# An antibody Fv against the charged helices of a WXG100 protein

A lone histidine offered the only aromatic ring in this site, and nearly everything around it was charged. It belonged to our target, a WXG100 family type VII secretion target from Streptomyces.

Target sequence: MADPELQELSKRATQLRSLADHIDGLADSPHKYATTTMKKWAGPHADHTRGELKKWQTKCHDVAEELRKEARECDKTVKEAKKP

Starting antibody Fv: VH: EVQLQESGPSLVKPSQTLSLTCSVTGDSITYSYWSWIRKFPGNKLEYMGYIDSSGSADYHPSLKSRISITRDTSKNQHYLQLSSVTTEDTATYYCANSILSYWGEGTLVTVSA VL: DIVLTQSPATLSVTPGDSVSLSCRASQSVDSWLHWYQQKSHESPRLLIKYANKLASGIPSRFSGSGSGTDFTLSINSVETEDFGMYFCQQRDDWPDTFGGGTKLEIK

Predicted starting complex, target first:
Amino acid sequence: MADPELQELSKRATQLRSLADHIDGLADSPHKYATTTMKKWAGPHADHTRGELKKWQTKCHDVAEELRKEARECDKTVKEAKKP
Amino acid sequence: EVQLQESGPSLVKPSQTLSLTCSVTGDSITYSYWSWIRKFPGNKLEYMGYIDSSGSADYHPSLKSRISITRDTSKNQHYLQLSSVTTEDTATYYCANSILSYWGEGTLVTVSA
Amino acid sequence: DIVLTQSPATLSVTPGDSVSLSCRASQSVDSWLHWYQQKSHESPRLLIKYANKLASGIPSRFSGSGSGTDFTLSINSVETEDFGMYFCQQRDDWPDTFGGGTKLEIK
Repeated sequence: MADPELQELSKRATQLRSLADHIDGLADSPHKYATTTMKKWAGPHADHTRGELKKWQTKCHDVAEELRKEARECDKTVKEAKKP
Repeated sequence: EVQLQESGPSLVKPSQTLSLTCSVTGDSITYSYWSWIRKFPGNKLEYMGYIDSSGSADYHPSLKSRISITRDTSKNQHYLQLSSVTTEDTATYYCANSILSYWGEGTLVTVSA
Repeated sequence: DIVLTQSPATLSVTPGDSVSLSCRASQSVDSWLHWYQQKSHESPRLLIKYANKLASGIPSRFSGSGSGTDFTLSINSVETEDFGMYFCQQRDDWPDTFGGGTKLEIK
């Protein structure tokens, strides 16, 4: 595989991991606020809100982990292309 | 490639703590989420919980009072502890990544007097 | 907790047959439904993710369809290595849950 194609794959792996980290950051904050800062807030509306924020958080985590898996596959291709 | 291997005792007495180790090779555990799953006799699967990249864990509500998932990033290992076990905790225990695309081989743990 | 009901519990077929396995959710899980295969003495293997996306390394004879509450795993021309247990899993609402499984066995 040509050197420019390998450079593009390495750059893609870095970008995929950065996107995954960004998604985690955006998803984690609201759930943490609702469950720690507002832990004394109680009732069916509080329970519903925490539940919905958890659903959003877990889906974002799954997407982030898919991106990390794709990044790992990019790295594997680069590593195999550099073997004798 | 990412590989996972469970280790720990295969027999645990009731009321004791079940402790298992998952050793991960081929990737750093720091950057991903890792999980434990168990399969009961009769083919019932239960997603027990996961530990995220910051070291925080979320647990199945039915286990929350007696489960702990932790990690040691310097050893590239994550751990399951399940306290106060009963015979109902007899199962094959698997470690995996959180999205379940990589699985360990599984280890049968029997809880018996 | 979201209950996933798989049917049939057992499906007996001859290699070469085409089959469909059902998974029904107690409430909508949108497309957050995954399928796993587990052969005897092996760990589960991810087959289909997000209802219809083939996982890496899985033969194209496997496919998935559905959304909401009704999902189907299809195997076109069953091969001898396909016999074993098949599980669905939802990841739409915590805690994640699995179906009870369908056993695919040789007739």

Every structure and binding effect here was computed, and none was measured. Numbering runs sequentially along each chain. Antibody residues carry VH or VL, while unlabelled ones, like that histidine, His61, belong to the target. Each mutant was compared with the parent, the best design up to then.

## Around Glu66 and His61

We began with VH p.Ser101Tyr/VL p.Tyr50Trp. The serine, in CDR-H3, lay against Lys69, and the tyrosine, in CDR-L2, against Glu66. Computed binding went up, and this mutant became the parent. VH Tyr101 kept the Lys69 contact and reached Glu66 with a hydrogen bond, while VL Trp50 still rested on Glu66. Larger rings may have covered these long side chains better.

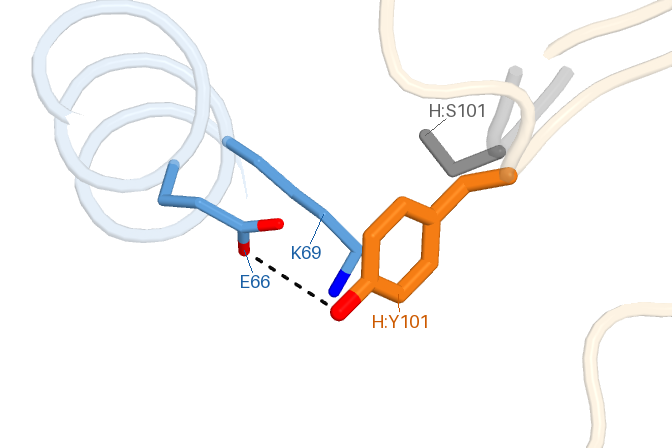
VH p.Ser101Tyr beside Glu66 and Lys69, with the old side chain gray, the new one orange and target residues blue. Each close-up shows one of several predicted models, with close polar atoms joined by dashes; some don't hold up in repeat predictions, and the text doesn't count them.

Next came VH p.Asp27Gly/VH p.Tyr33Arg/VL p.Asp93Tyr. The VH aspartate had paired with Arg72, the tyrosine had hydrogen-bonded to Asp24 and lain across His61 and Glu65, and the VL aspartate had touched Lys55. Predicted binding was far weaker. The Fv shifted, VH Arg33 only grazed Gln57, and the other new residues found no lasting partner. Losing several widely spaced footholds probably unsettled it.

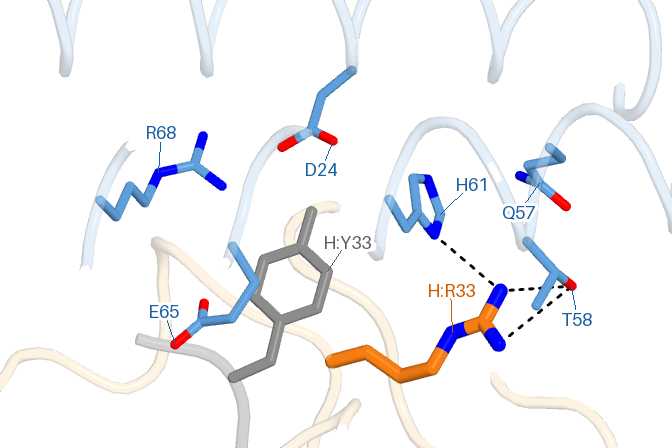
VH p.Tyr33Arg amid Asp24, Gln57, His61 and Glu65.

In VH p.Tyr50Phe/VL p.Trp32Phe/VL p.Asp92Ala, the tyrosine had hydrogen-bonded to His61, the tryptophan had covered Lys59 and Asp62, and the aspartate had formed salt bridges with Lys55 and Lys59. The modelled interface deteriorated sharply. No reliable pose emerged, so we could not apportion the loss among a missing hydroxyl, a smaller ring and a missing charge.

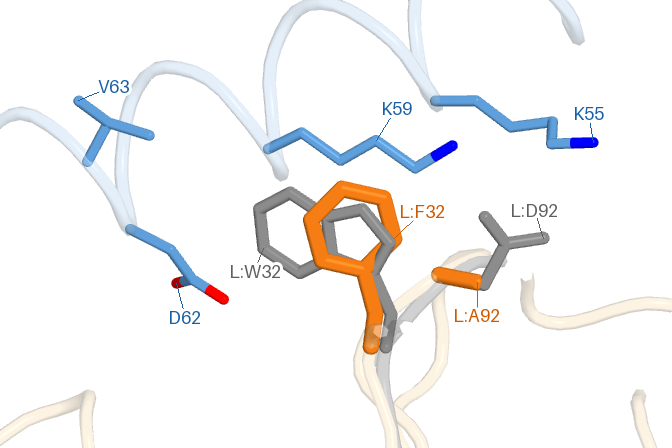
VL p.Trp32Phe/VL p.Asp92Ala laid onto the parent's pose, near Lys55, Lys59 and Asp62.

Then we had VH p.Tyr33Lys/VH p.Ser53Arg/VH p.Leu100Met/VL p.Trp94Phe. The tyrosine spanned Asp24, His61 and Glu65, the serine brushed Arg68, the leucine had no steady contact, and the tryptophan lay on Lys54 and Thr58. This mutant was expected to be a stronger binder and took over as parent. VH Lys33 hydrogen-bonded to His61 and stayed against Glu65. VH Arg53, though close to the positive Arg68, formed salt bridges with Asp21 and Asp24. Neither VH Met100 nor VL Phe94 held a steady contact, so reaching that acidic patch was the likeliest benefit.

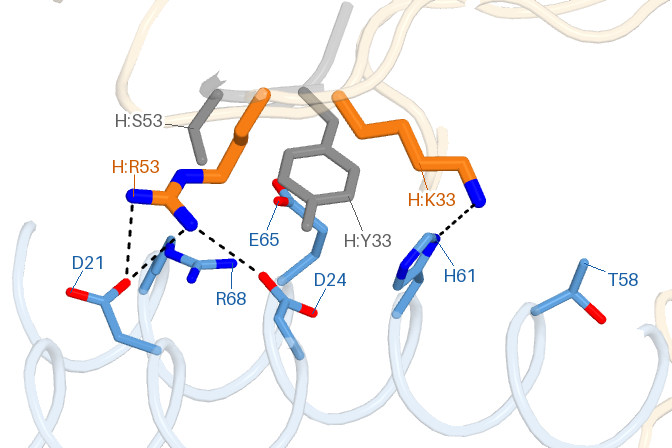
VH p.Tyr33Lys/VH p.Ser53Arg with Asp21, Asp24, His61, Glu65 and Arg68.

## The lysines and neighbouring acids

VL p.Lys49Tyr/VL p.Asp92Glu altered a framework lysine paired with Glu66 and the CDR-L3 aspartate paired with Lys55 and Lys59. Computed binding went down steeply. VL Tyr49 lost touch with the target, and VL Glu92 retained only Lys59. The broken Glu66 salt bridge may have mattered, as may the longer acid's fit.

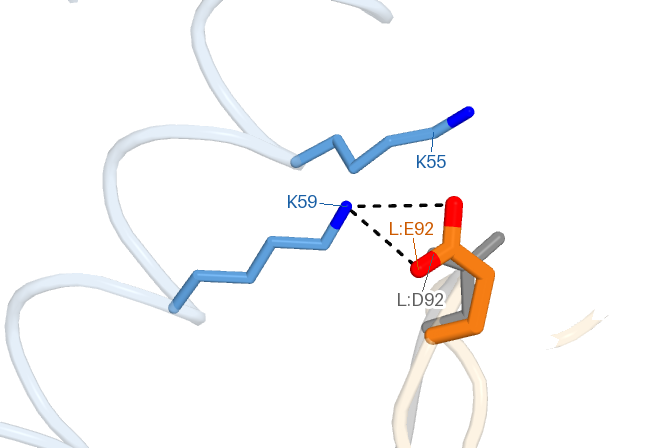
VL p.Asp92Glu beside Lys55 and Lys59.

With VH p.Asp58Lys/VL p.Asp92Gln, the substitutions fell on the salt-bridge partner of Lys54 and again on that of Lys55 and Lys59. Predicted binding was weaker. VH Lys58 set a positive charge against Lys54, and VL Gln92 merely hydrogen-bonded to Lys59. VL Asp93 picked up a salt bridge to Lys55, apparently too little compensation.

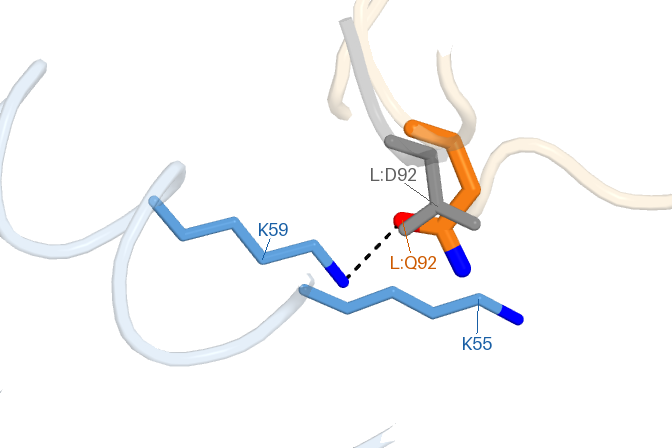
VL p.Asp92Gln beside Lys55 and Lys59.

VH p.Tyr101Ser/VL p.Trp50Tyr reversed our opening substitutions, whose rings now rested on Lys69 and Glu66, respectively. Computed binding was essentially unchanged, and the parent stayed. The serine still touched Lys69, and the tyrosine hydrogen-bonded to Glu66. In this background the larger rings seemed dispensable, perhaps because VH Tyr101 had already lost its own hydrogen bond to Glu66.

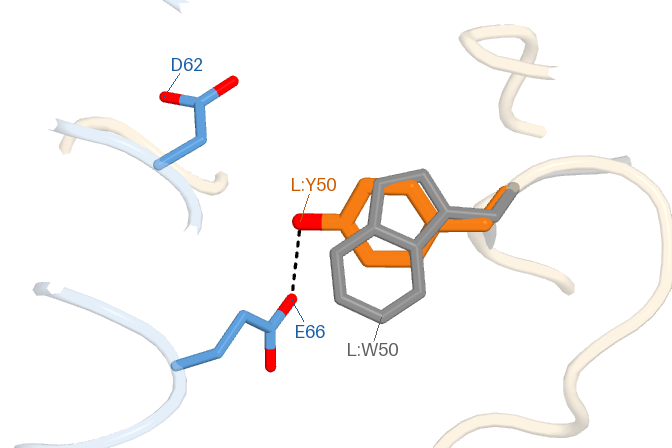
VL p.Trp50Tyr near Asp62 and Glu66.

## From Asp21 across to Asp62

Consider VH p.Ser32Asn/VH p.Arg53Asn/VH p.Asp58Lys/VL p.Ser56Thr. The VH serine had hydrogen-bonded to Glu65, the arginine had paired with Asp21 and Asp24, the aspartate had held Lys54, and the VL serine had skimmed Lys69. We got a mutant expected to be a much weaker binder. Its placement was too uncertain to read contacts, but removing complementary charges at separate patches was a plausible cause.

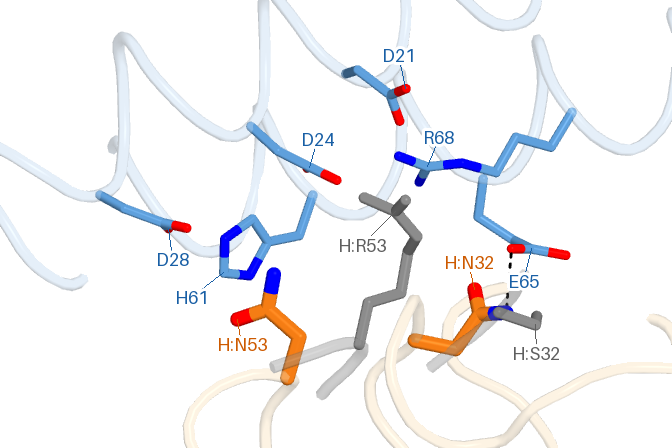
VH p.Arg53Asn/VH p.Ser32Asn with Asp21, Asp24, Glu65 and Arg68.

VH p.Lys33Gly/VH p.Arg53His/VL p.Trp32Asn replaced the lysine on His61 and Glu65, the arginine on Asp21 and Asp24, and the tryptophan on Lys59 and Asp62. Computed binding dropped a long way, again without a dependable pose. Each replacement was shorter or smaller, and histidine is mostly neutral, so reach and charge were probably lost together.

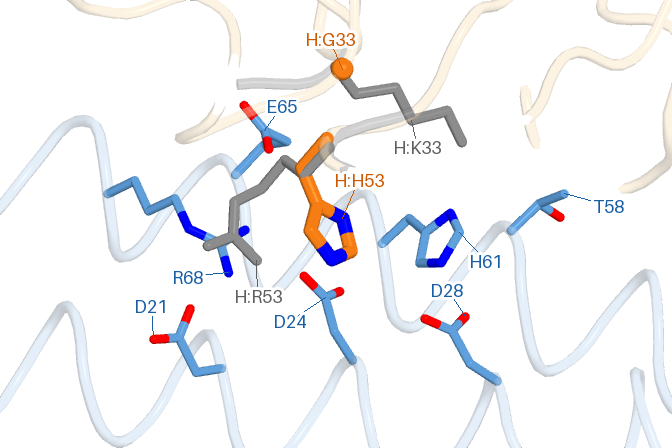
VH p.Arg53His/VH p.Lys33Gly laid onto the parent's pose, near Asp21, Asp24, His61 and Glu65.

In VL p.Ser56Ala/VL p.Arg91Gln, the serine had scarcely met Lys69, whereas the arginine had formed a salt bridge with Asp62. The modelled interface deteriorated badly. The alanine made no steady contact, the glutamine hardly reached Asp62, and VH Lys33 left His61 and Glu65 to pair with Asp62 instead. Given how little the serine had done, the arginine looked like the costly loss.

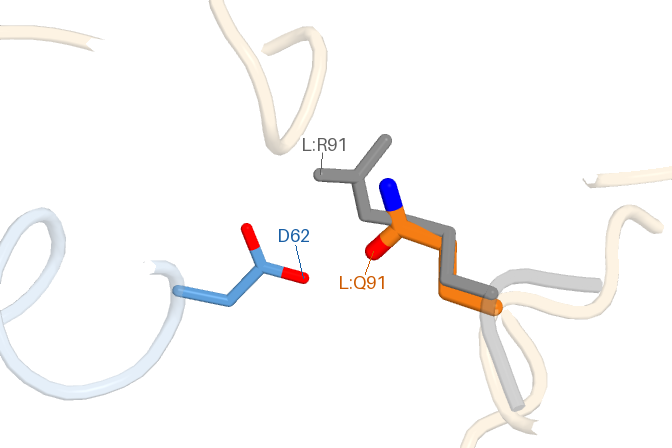
VL p.Arg91Gln facing Asp62.

## CDR-H3 along Glu65 and Lys69

VH p.Ser98Tyr/VH p.Tyr101Glu/VL p.Asp96Gly changed a serine at the edge of Glu65, the tyrosine on Lys69, and an aspartate without a steady target partner. Predicted binding was stronger, giving us a new parent. VH Tyr98 spread over His61, Asp62 and Glu65, and VH Glu101 formed a salt bridge with Lys69. VL Gly96 made no lasting contact, while VH Lys33 traded its His61 hydrogen bond for salt bridges with Asp24 and Glu65. Better packing and charge pairing could each have contributed.

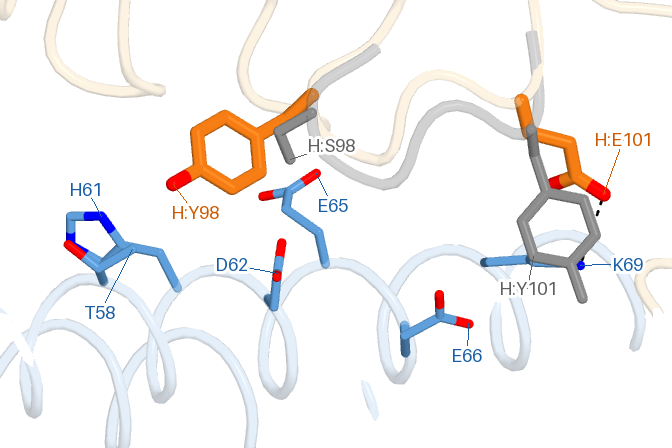
VH p.Ser98Tyr/VH p.Tyr101Glu along His61, Asp62, Glu65 and Lys69.

VH p.Tyr31Phe/VH p.Tyr98His/VH p.Glu101Asp involved a tyrosine grazing Arg68, the ring over His61, Asp62 and Glu65, and the acid on Lys69. Computed binding held about level, so we kept the parent. VH Phe31 stayed peripheral, VH His98 touched only Glu65, and VH Asp101 preserved the salt bridge. This suggested that either acid suited Lys69 and that the tyrosine's wider coverage was not essential.

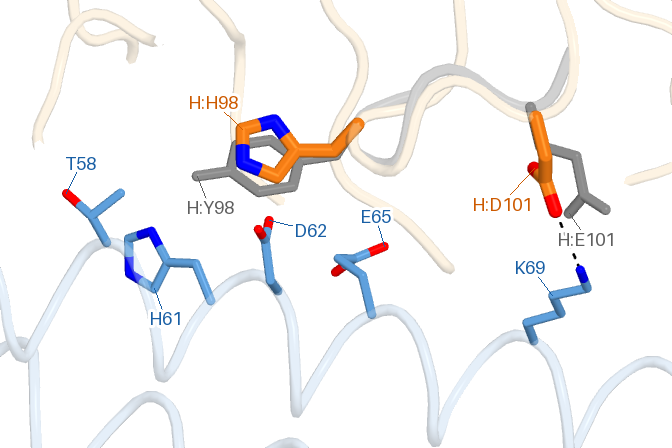
VH p.Tyr98His/VH p.Glu101Asp along His61, Asp62, Glu65 and Lys69.

For VH p.Asp58Pro/VH p.Ile99Val, the aspartate had paired with Lys54, and the isoleucine had nestled against Glu65, Glu66 and Lys69. Predicted binding was weaker. The proline lost Lys54 and the shorter valine lost Lys69. Fresh VL contacts, including VL Asp93 pairing with Lys54, apparently failed to make up the difference.

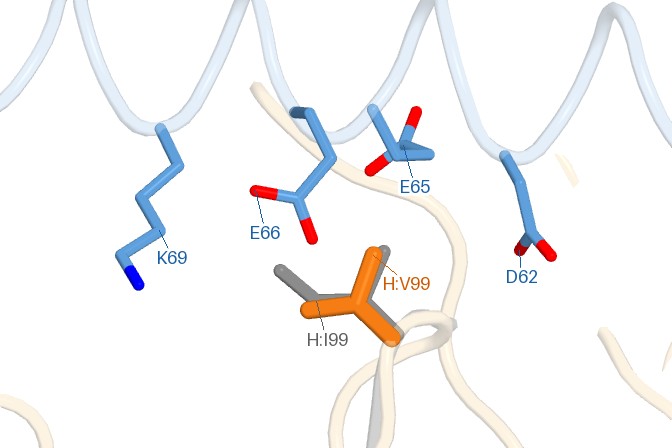
VH p.Ile99Val near Glu65, Glu66 and Lys69.

VH p.Ile99Leu/VL p.Trp32Leu/VL p.Phe94Ile took on that same isoleucine, the tryptophan over Lys59 and Asp62, and a phenylalanine now against Lys54. Computed binding fell heavily. VH Leu99 and VL Ile94 kept their predecessors' partners, but VL Leu32 missed Asp62, and VL Asp92 switched from Lys59 to Lys55. Suspicion therefore fell on the missing tryptophan ring.

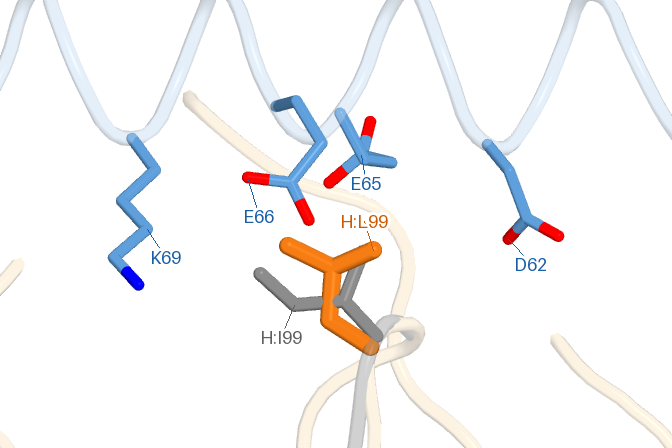
VH p.Ile99Leu near Glu65, Glu66 and Lys69.

VH p.Tyr98Met/VL p.Trp32Asp/VL p.Ser56Asp replaced the ring over His61, Asp62 and Glu65, the tryptophan over Lys59 and Asp62, and the serine skirting Lys69. The result was expected to be a far weaker binder. The methionine touched only Glu65. VL Asp32 paired with Lys59 but sat near Asp62, and VL Asp56 paired with Lys69 but approached Glu73. Repulsion and lost packing probably outweighed the new salt bridges.

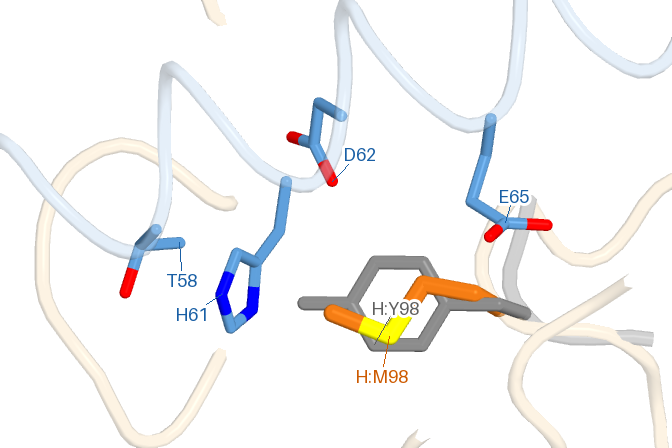
VH p.Tyr98Met near His61, Asp62 and Glu65.

## The whole interface

The best design carried VH p.Tyr33Lys/VH p.Ser53Arg/VH p.Ser98Tyr/VH p.Leu100Met/VH p.Ser101Glu/VL p.Tyr50Trp/VL p.Trp94Phe/VL p.Asp96Gly. Its predicted binding was far stronger than the starting Fv's, and its interface was modelled with confidence.

Final Fv: VH: EVQLQESGPSLVKPSQTLSLTCSVTGDSITYSKWSWIRKFPGNKLEYMGYIDRSGSADYHPSLKSRISITRDTSKNQHYLQLSSVTTEDTATYYCANYIMEYWGEGTLVTVSA VL: DIVLTQSPATLSVTPGDSVSLSCRASQSVDSWLHWYQQKSHESPRLLIKWANKLASGIPSRFSGSGSGTDFTLSINSVETEDFGMYFCQQRDDFPGTFGGGTKLEIK

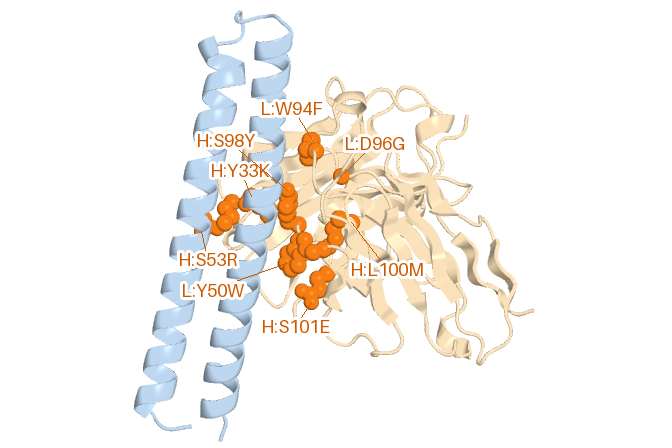
The whole final complex, with the target pale blue, the Fv pale orange and side chains that differ from the start as orange spheres.

So what did this target want? The predictions favored charges matched patch by patch. Among the bases, VH Lys33 met Asp24 and Glu65, VH Arg53 met Asp21, VL Arg91 met Asp62, and VL Lys49 met Glu66. Among the acids, VH Asp27 met Arg72, VH Asp58 met Lys54, VL Asp92 met Lys59, and either acid at VH position 101 met Lys69.

Between those charges, they favored packing: VH Tyr50 against His61, a ring at VH position 98 on Glu65, VH Ile99 along Glu65, Glu66 and Lys69, and VL Trp32 across Lys59 and Asp62. Every mutant lacking that tryptophan had far weaker predicted binding, although no substitution was ever tested alone. The predictions argued against shrinking that ring, stripping paired charges, facing Lys54 with another lysine, or gaining a salt bridge by placing an acid beside one of the target's own.